Substitutions in an antibody Fv against plantacyanin

The starting design was an antibody Fv modelled against a loop-rich face of plantacyanin, with both variable domains in contact. All structures here were computed, and every verdict on binding came from a prediction rather than a measurement.

Target: MAGGISRVWPVGDSAGWTFGVFRWPNYKPFEAGDVLLFHYKPGMHNVVQVGLQQYEMCELSGKATVWSSGDDHVILNRGMSYFISCMPGDCQRGMKIAVTAR

Starting design: VH: QVQLVQSGAEVKKPGASVKVSCKASGYTLTPVQTNWVRQAPGQGLEWIGWIIDKFGWTKYNEKFKGRVTMTRDTSISTAYMELSRLRSDDTAVYYCATMGIGPGIPAIYWGQGTLVTVSS VL: DIQMTQSPSSLSASVGDRVTITCKASQNINFYLAWFQQKPGKAPKALIYSADYLNSGVPSRFSGSGSGTDFTLTISSLQPEDFATYYCQQYDSAPLTFGQGTKLEIK

In silico complex, binder last:
């Protein structure tokens, strides 16, 4: 970690990882080493790390990192990261985020 | 194309157990979650439970708790549902429905169904 | 447990008709509602997820609407292949529950 304290960011704030969170990351000063915390009911959603094209089209590639515990802690790398839920319809209902970390 | 292939029909006596398998094949799919649903003859659909493939975590409908066990073998992309202490009202077609990681638009794929007949 | 009540339990309609099937949840399920079509001897086929998201490969004559507790499946122009039983399902919370089904018959 950098010399500062890594921040934990609850995705969607009190609402959690749910529909329409795509604007939640806006204007937040994420840094590499920060943690995204995805809260949701296990079995109802998931978290899949995708590329820009998949994020925009709500699609998957052949292999992707997936989290499905309902309490996922994802460490941010420097640069852009994209996350969707691959439950059908979730991504289209705005259950996706794009995050830039310094 | 993705296919879920279930094991063949079974005839069981009351008190026995049955284990139904559900294998993802054909197209590249890494299963993430498999649901099990049953349908008695002439009746509607009833959810039995789900299993999350990565962790083996399960959630069962309380109606079946104590009698159902769901497992998986990730090395062969196969999920299993075992129902014990069978009764005649367990006669049904048992379906698996799997969500997974594969290319394209996210989808849930269904198996063809497995008829389990429980008769004395 | 969340109860799902479909209306009607059965209906007859002619090819070309607009058909509407409703589904009511016993509590707020937000948009966590799916619609399935099932033909005799076949597995259910997903038509709609998330109340209004049309599943890939499903004809555009199918549409869904609603949120919270009241949901509707609409077939804008009924086709002969649409003979089937239709189920709604909530997936907001376990146990996942289905409506009792709506049998659609063509006159």
């Amino acid at each position: 970690m950098a010399g500062g304290i890594s921040r934990v960011w609850p995705v969607g704030d009190s609402a959690g990882w749910t529909f329409g969170v795509f604007r939640w990351p806006n204007y937040k000063p994420f840094e590499a080493g920060d943690v995204l915390l995805f809260h949701y009911k296990p079995g109802m959603h998931n978290v899949v790390q995708v590329g820009l094209q998949q994020y925009e089209m709500c699609e998957l590639s052949g292999k992707a990192t997936v989290w499905s515990s309902g309490d996922d802690h994802v460490i941010l790398n420097r640069g852009m990261s994209y996350f969707i839920s691959c439950m059908p319809g979730d991504c289209q209902r705005g259950m996706k985020i794009a995050v830039t970390a310094r | 194309q993705v296919q879920l292939v279930q094991s063949g029909a079974e005839v069981k006596k009351p008190g026995a157990s049955v284990k139904v398998s559900c294998k993802a094949s054909g197209y590249t799919l890494t299963p993430v979650q498999t649901n099990w649903v049953r349908q008695a003859p002439g009746q509607g659909l009833e959810w039995i439970g789900w299993i999350i493939d990565k962790f083996g975590w399960t959630k069962y409908n309380e109606k079946f708790k104590g009698r159902v066990t769901m497992t998986r073998d990730t090395s062969i992309s196969t999920a299993y549902m075992e129902l014990s202490r069978l009764r005649s009202d367990d006669t049904a077609v048992y379906y698996c429905a799997t969500m997974g990681i594969g290319p394209g638009i996210p989808a849930i794929y269904w198996g063809q169904g497995t008829l389990v007949t429980v008769s004395s | 447990d969340i109860q799902m009540t479909q209306s009607p339990s059965s209906l007859s309609a002619s090819v070309g008709d607009r058909v509407t099937i409703t589904c009511k949840a016993s509590q707020n399920i937000n948009f966590y509602l799916a619609w399935f079509q099932q033909k005799p001897g076949k597995a259910p086929k997903a038509l709609i997820y998330s109340a209004d998201y049309l599943n890939s490969g499903v004809p555009s004559r199918f549409s869904g609407s609603g949120s919270g507790t009241d949901f509707t499946l609409t077939i804008s122009s009924l086709q002969p292949e649409d003979f089937a039983t239709y189920y709604c399902q909530q997936y907001d919370s376990a146990p996942l529950t289905f409506g009792q089904g709506t049998k659609l018959e063509i006159k």

Numbering is sequential along each chain. Binder residues are marked VH or VL, and unmarked residues belong to the target.

CDR-H3 lay across a largely nonpolar patch that included Val48, Leu60, Cys86, Met87 and Pro88. VH Gln33 hydrogen-bonded to the Gly43 backbone, and CDR-H2 reached Ser69. VL Tyr32 rested against Phe19 and His45, while VL Asp52 and VL Asp92 formed salt bridges with Arg93 and Lys41, respectively.

The first candidate changed VH Gly102 to Val in CDR-H3, where the glycine had grazed Leu60, Ser61 and Gly62. With this substitution, the binder was predicted to bind more tightly, and it was carried forward. The valine itself made little contact, but neighbouring VH Pro103 settled against Ser61, while VL Leu96 left Met44. Valine permits fewer backbone conformations than glycine, so it may have steadied the loop.

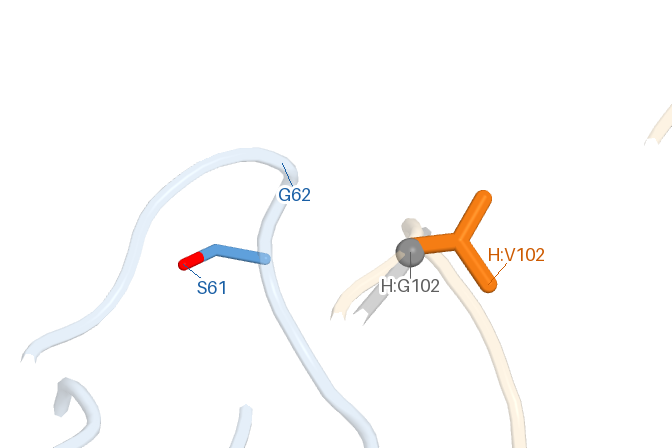
VH Gly102 to Val beside Ser61 and Gly62, with the old side chain gray, the new one orange and target residues blue. Only one of the repeated predictions is pictured each time, with dashes for its possible hydrogen bonds; the text follows the consensus of the predictions, so the two can differ.

Next, VH Gly104 to Arg was paired with VL Phe31 to Ile in CDR-L1. The glycine had shared a backbone hydrogen bond with Leu60, and the phenylalanine had leaned on Arg93. Predicted affinity trailed far behind the best design so far. No reliable pose emerged, so contacts could not explain the loss, though arginine may have been too bulky for that close backbone approach.

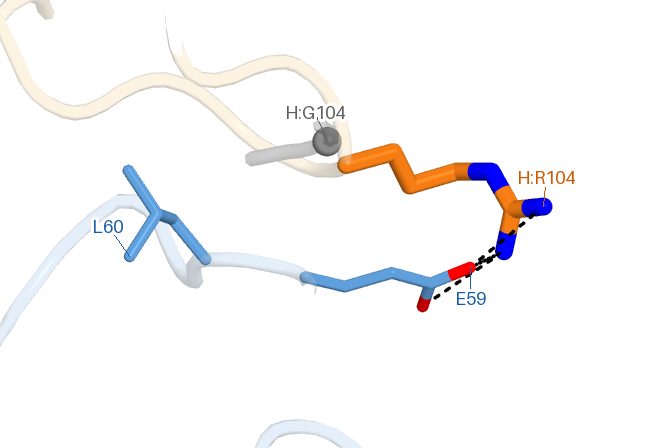
VH Gly104 to Arg, shown with Glu59 and Leu60.

Another candidate combined VH Ile52 to Tyr in CDR-H2 with VL Ser50 to Met in CDR-L2. The isoleucine had skimmed Pro42, Gly43 and Ser68, and the serine backbone had hydrogen-bonded to Arg93. Swapped into the best design so far, the pair severely impaired modelled binding. The binder could not be placed with confidence. Both replacements were larger, making crowding at either site plausible.

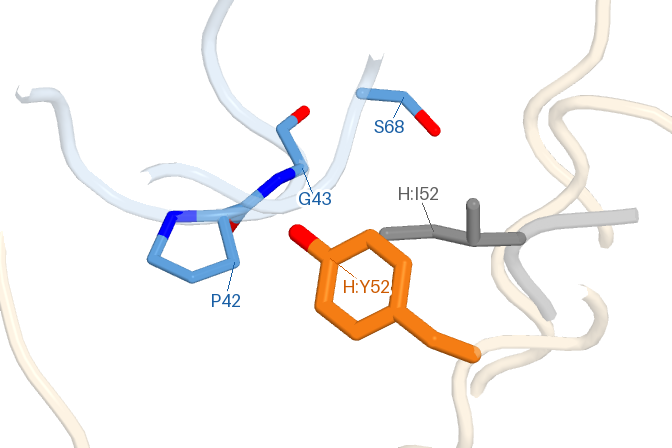
VH Ile52 to Tyr, shown with Pro42, Gly43 and Ser68.

VL Tyr49 to Pro altered a framework residue that sat against Pro88. The mutant was expected to bind far less avidly than the best design so far. The new proline still met Pro88, but VH Ile101 lost Lys63 and VH Pro103 lost Ser61. Removing the aromatic ring, or distorting the strand, may have taken support away from CDR-H3.

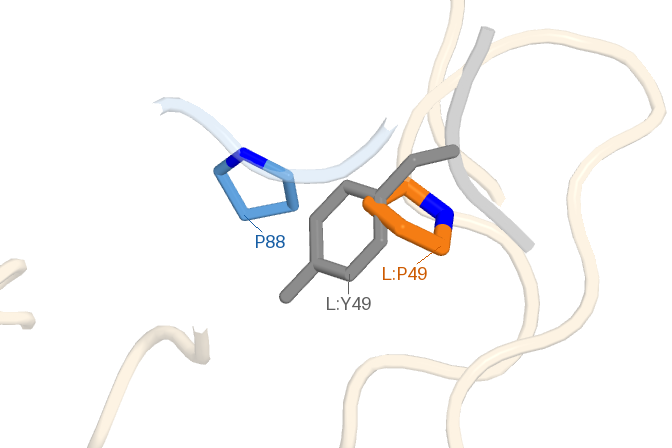
VL Tyr49 to Pro beside the target's Pro88.

In CDR-H2, VH Lys54 to Asp came with VH Trp57 to Glu. The lysine had hydrogen-bonded to the Val66 backbone, and the tryptophan had covered Ser69. Following these substitutions, the binder was predicted to bind more tightly, and both were kept. The aspartate only brushed Val66, the glutamate found no lasting partner, and VH Phe55 came off Ser69. These losses did not explain the gain, and neither substitution could be credited alone.

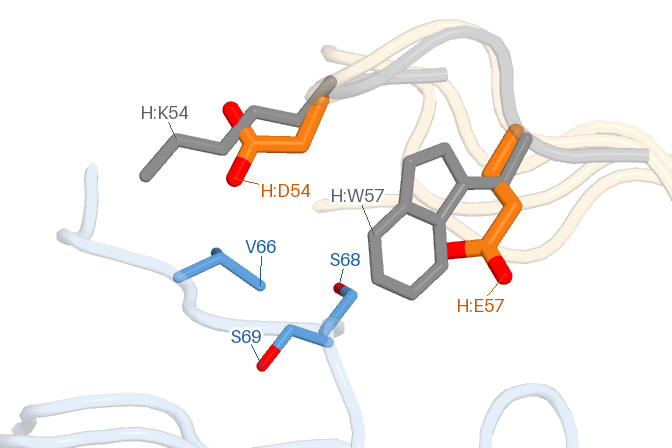
VH Lys54 to Asp and VH Trp57 to Glu, with Val66, Ser68 and Ser69.

VH Met99 to Phe and VH Pro103 to Lys both altered CDR-H3. The methionine had nestled against Cys86 and Met87, and the proline against Ser61 and Gly62. With this pair, the binder appeared in the prediction to bind far less tightly. There was no trustworthy pose to inspect. A rigid ring might fit poorly where flexible methionine had, or losing proline might loosen the loop.

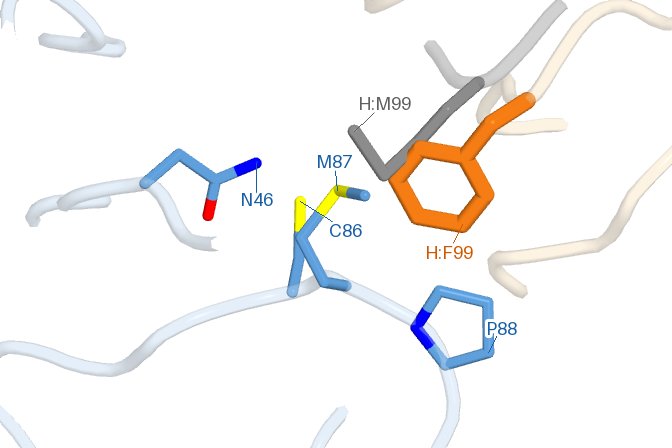
VH Met99 to Phe, shown with Asn46, Cys86, Met87 and Pro88.

VL Asp92 to Tyr replaced a CDR-L3 residue that held Lys41 through both a salt bridge and a backbone hydrogen bond. Computed affinity roughly equalled that of the best design so far, which stayed unchanged. The salt bridge disappeared while the backbone bond survived, suggesting that the charge pairing contributed little, as is common when water competes for charged groups.

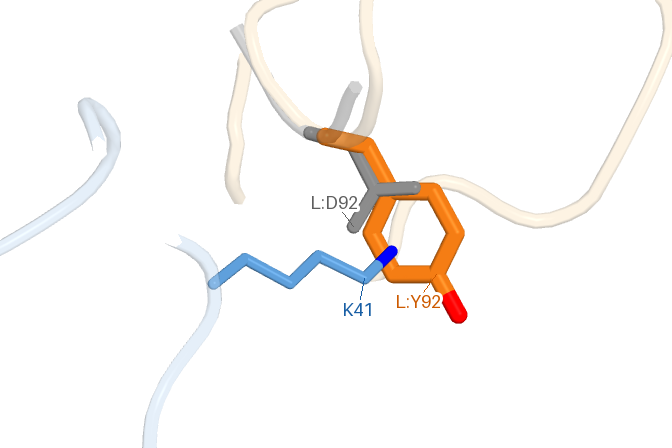
VL Asp92 to Tyr beside Lys41.

VH Ile52 to Arg was tried with VL Phe31 to His. The isoleucine had lightly touched Gly43 and Ser68, while the phenylalanine lay against Phe19 and Arg93. Introduced together, the substitutions impaired predicted binding. Yet the arginine hydrogen-bonded to Ser68 and reached Ser69, and the histidine kept both partners while adding a hydrogen bond to Arg93. Perhaps the new bonds did not repay the cost of stripping water from these polar groups.

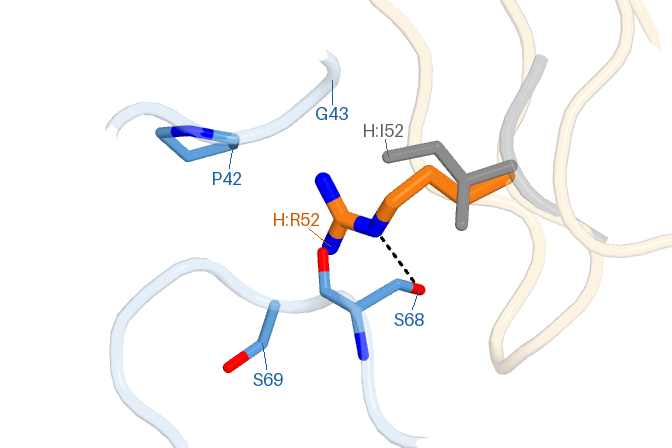
VH Ile52 to Arg, shown with Pro42, Gly43, Ser68 and Ser69.

VH Gln33 to Tyr changed the CDR-H1 residue that hydrogen-bonded to the Gly43 backbone. This mutant was expected to bind much less avidly than the best design so far. The ring touched Gly43 and Met87 but lacked the hydrogen bond, a likely cause of the drop. Elsewhere, VH Ile101 lost Lys63 and Val66, and VH Asp54 came near the like-charged Asp72.

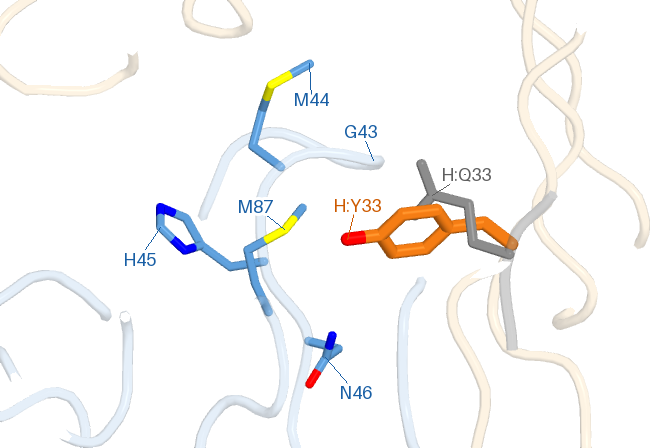
VH Gln33 to Tyr, shown with Gly43, Met44, His45, Asn46 and Met87.

VL Phe31 to Leu and VL Asp52 to Thr both bordered Arg93. The phenylalanine had rested on it and on Phe19, and the aspartate had supplied the salt bridge. After the exchange, the binder was predicted to bind about as tightly as before, and neither substitution was adopted. Leucine preserved both contacts and threonine hydrogen-bonded to Arg93, so nonpolar cover and a neutral polar partner apparently sufficed.

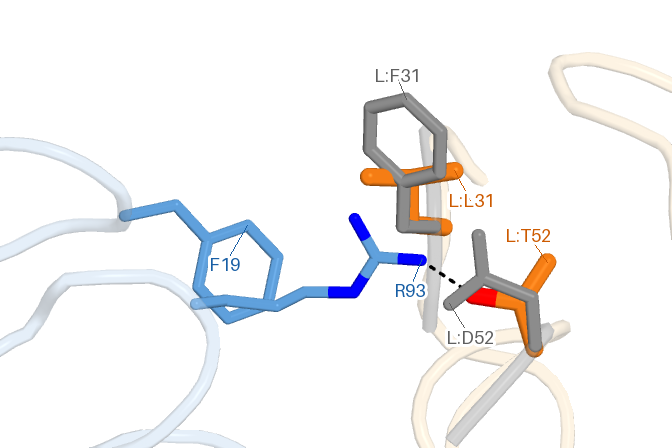
VL Phe31 to Leu and VL Asp52 to Thr, with Phe19 and Arg93.

VH Gly100 to Ser, in CDR-H3, accompanied VL Tyr49 to Ile. The glycine had just reached Leu60, and the tyrosine had lain against Pro88. With these substitutions, modelled binding was far weaker. Both replacements kept those contacts, but VH Ile101 lost Lys63. This echoed the earlier proline at VL position 49 and hinted that the tyrosine supported CDR-H3, although the serine could also have been responsible.

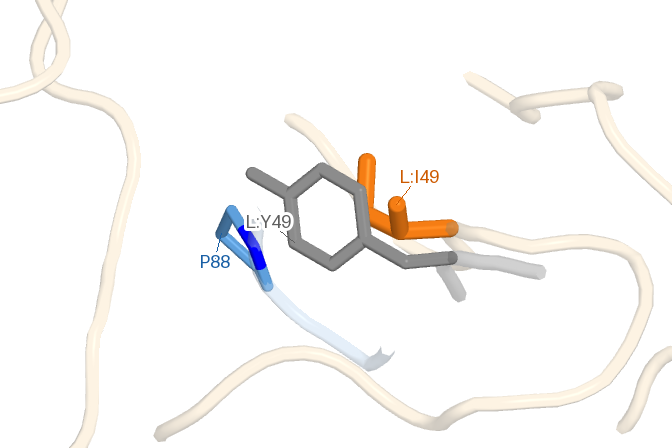
VL Tyr49 to Ile beside Pro88.

VH Asp54 to Leu was combined with VH Gly100 to Glu. The old residues had made only glancing contact with Val66 and Leu60, respectively. Predicted affinity fell far short of the best design so far. The leucine met Trp67 and VH Phe55 regained Ser69, while the glutamate merely grazed Leu60. The contacts offered no clear cause, though CDR-H3 may have needed the small size or backbone freedom of that glycine.

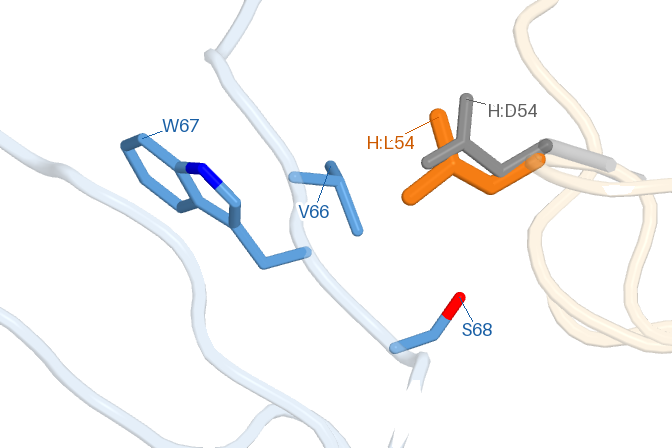
VH Asp54 to Leu, shown with Val66, Trp67 and Ser68.

VL Tyr53 to Leu in CDR-L2 came with VL Ser93 to Asp in CDR-L3. The tyrosine had touched Gly89 and Gln92, hydrogen-bonding to the latter, and the serine had brushed Lys41 and Met44. Swapped in, the pair boosted predicted binding and was carried forward. Leucine retained only Gly89, and the aspartate's contacts stayed light. A negative charge near Lys41 might have helped, but no salt bridge appeared and neither substitution was tested alone.

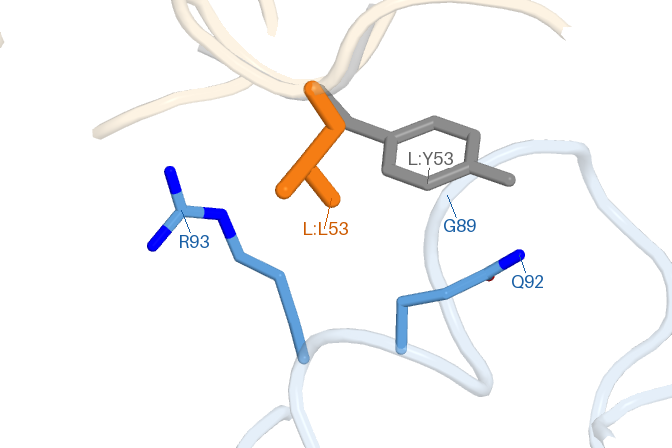
VL Tyr53 to Leu, shown with Gly89, Gln92 and Arg93.

VH Pro103 to Ala and VH Pro106 to Thr replaced both CDR-H3 prolines. The former had sat on Ser61 and Gly62, the latter on Leu60 and Cys86. The mutant was expected to bind far less avidly than the best design so far. The alanine only skimmed Leu60, the threonine moved to Pro88, and VH Ile101 lost Val48 and Lys63. Although other contacts formed around Pro88, the loop had probably lost a shape that the prolines maintained.

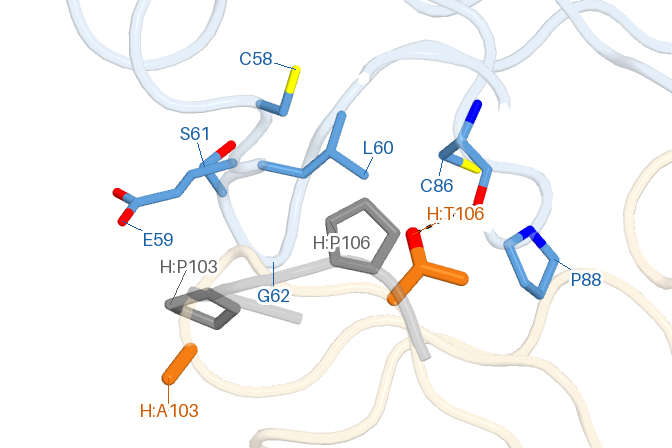
VH Pro106 to Thr and VH Pro103 to Ala, with Cys58 through Gly62, Cys86 and Pro88.

VH Phe55 to Tyr added a hydroxyl to a CDR-H2 residue that by then had no consistent target contact. Following this substitution, the binder was predicted to bind about as tightly as the best design so far, so phenylalanine stayed. The tyrosine reached Ser68 and Ser69, but contact with this small polar patch apparently added little.

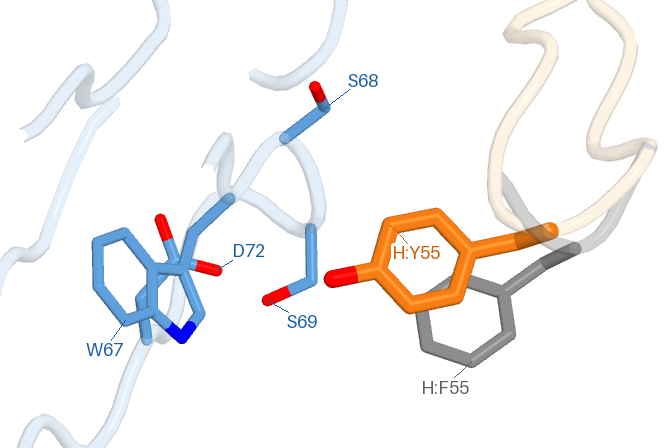
VH Phe55 to Tyr, shown with Trp67, Ser68, Ser69 and Asp72.

VH Gln33 to Tyr then recurred on the updated design, where the glutamine still hydrogen-bonded to the Gly43 backbone. With tyrosine, the binder was again modelled as binding far less tightly. The ring met Gly43 and Met87, and VH Ile52 gained Pro42. The earlier disturbances elsewhere did not return, which pointed more firmly to the missing hydrogen bond or the ring's bulk.

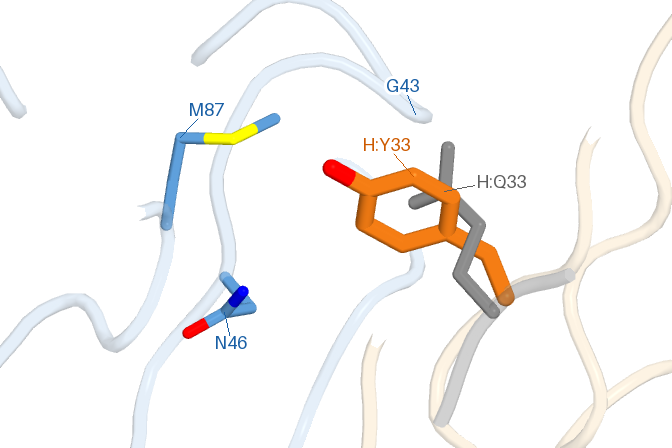
VH Gln33 to Tyr, shown with Gly43, Asn46 and Met87.

VH Val32 to Ser, in CDR-H1, was paired with VL Ser50 to Glu. The valine had rested on Val66, and VL Ser50 had hydrogen-bonded to Arg93 through backbone and side chain. Computed affinity lagged far behind the best design so far, and the pose was too uncertain to interpret. Glutamate might seem a natural partner for arginine, but it may not have fitted, and losing the valine could also have mattered.

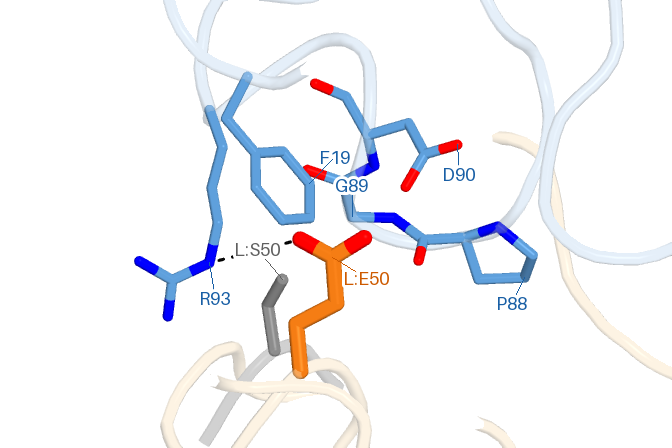
VL Ser50 to Glu, shown with Phe19, Pro88, Gly89, Asp90 and Arg93.

VH Val32 to Phe came with VH Gly104 to Thr, replacing residues that had touched Val66 and hydrogen-bonded to the Leu60 backbone, respectively. The mutant was expected to bind less avidly than the best design so far. The binder shifted, leaving the phenylalanine grazing Leu60 and the threonine without a stable contact. VH Pro31 gained Leu60 and Val66, but VH Met99 lost Cys86 and VH Ile101 lost Val48. Added bulk at either site could have displaced the loops.

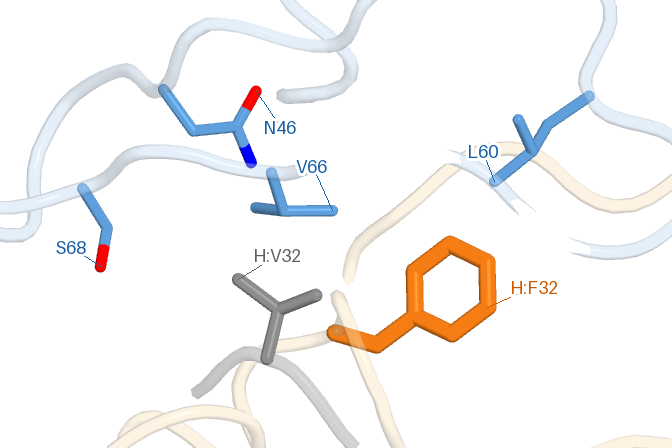
VH Val32 to Phe, shown with Asn46, Leu60, Val66 and Ser68.

The best design overall carried VH Gly102 to Val, VH Lys54 to Asp, VH Trp57 to Glu, VL Tyr53 to Leu and VL Ser93 to Asp. It was predicted to bind far better than the start, with a confidently modelled interface.

Final design: VH: QVQLVQSGAEVKKPGASVKVSCKASGYTLTPVQTNWVRQAPGQGLEWIGWIIDDFGETKYNEKFKGRVTMTRDTSISTAYMELSRLRSDDTAVYYCATMGIVPGIPAIYWGQGTLVTVSS VL: DIQMTQSPSSLSASVGDRVTITCKASQNINFYLAWFQQKPGKAPKALIYSADLLNSGVPSRFSGSGSGTDFTLTISSLQPEDFATYYCQQYDDAPLTFGQGTKLEIK

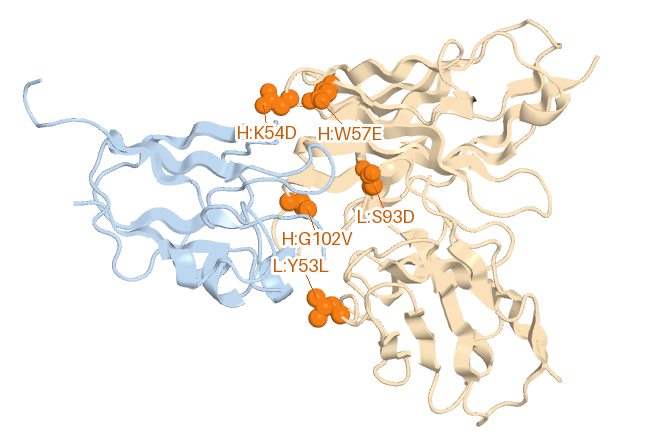
The final complex, with the target pale blue, the binder pale orange and side chains that differ from the start as orange spheres.

Against this target, the predictions favored a nonpolar, well-shaped CDR-H3. VH Met99 covered Cys86 and Met87, VH Ile101 lay among Val48, Leu60, Lys63 and Val66, and VH Pro103 and VH Pro106 followed the Leu60 loop. Valine beat glycine at VH position 102, whereas every candidate replacing VH Gly100 or VH Gly104 fared worse, always alongside another substitution. The clearest single-residue evidence supported the amide of VH Gln33 at Gly43 and the ring of VL Tyr49 at Pro88. Paired substitutions also suggested keeping VL Ser50 small beside Arg93, and VH Val32 and VH Ile52 aliphatic.

The predictions were more permissive about the salt bridges to Lys41 and Arg93, either of which could be given up. Gains came from positions making light or dispensable contacts, including an acidic pair in CDR-H2 and VL Leu53 together with VL Asp93. They argued against crowding the central contacts, removing the CDR-H3 prolines, or assuming that extra hydrogen bonds would improve a design.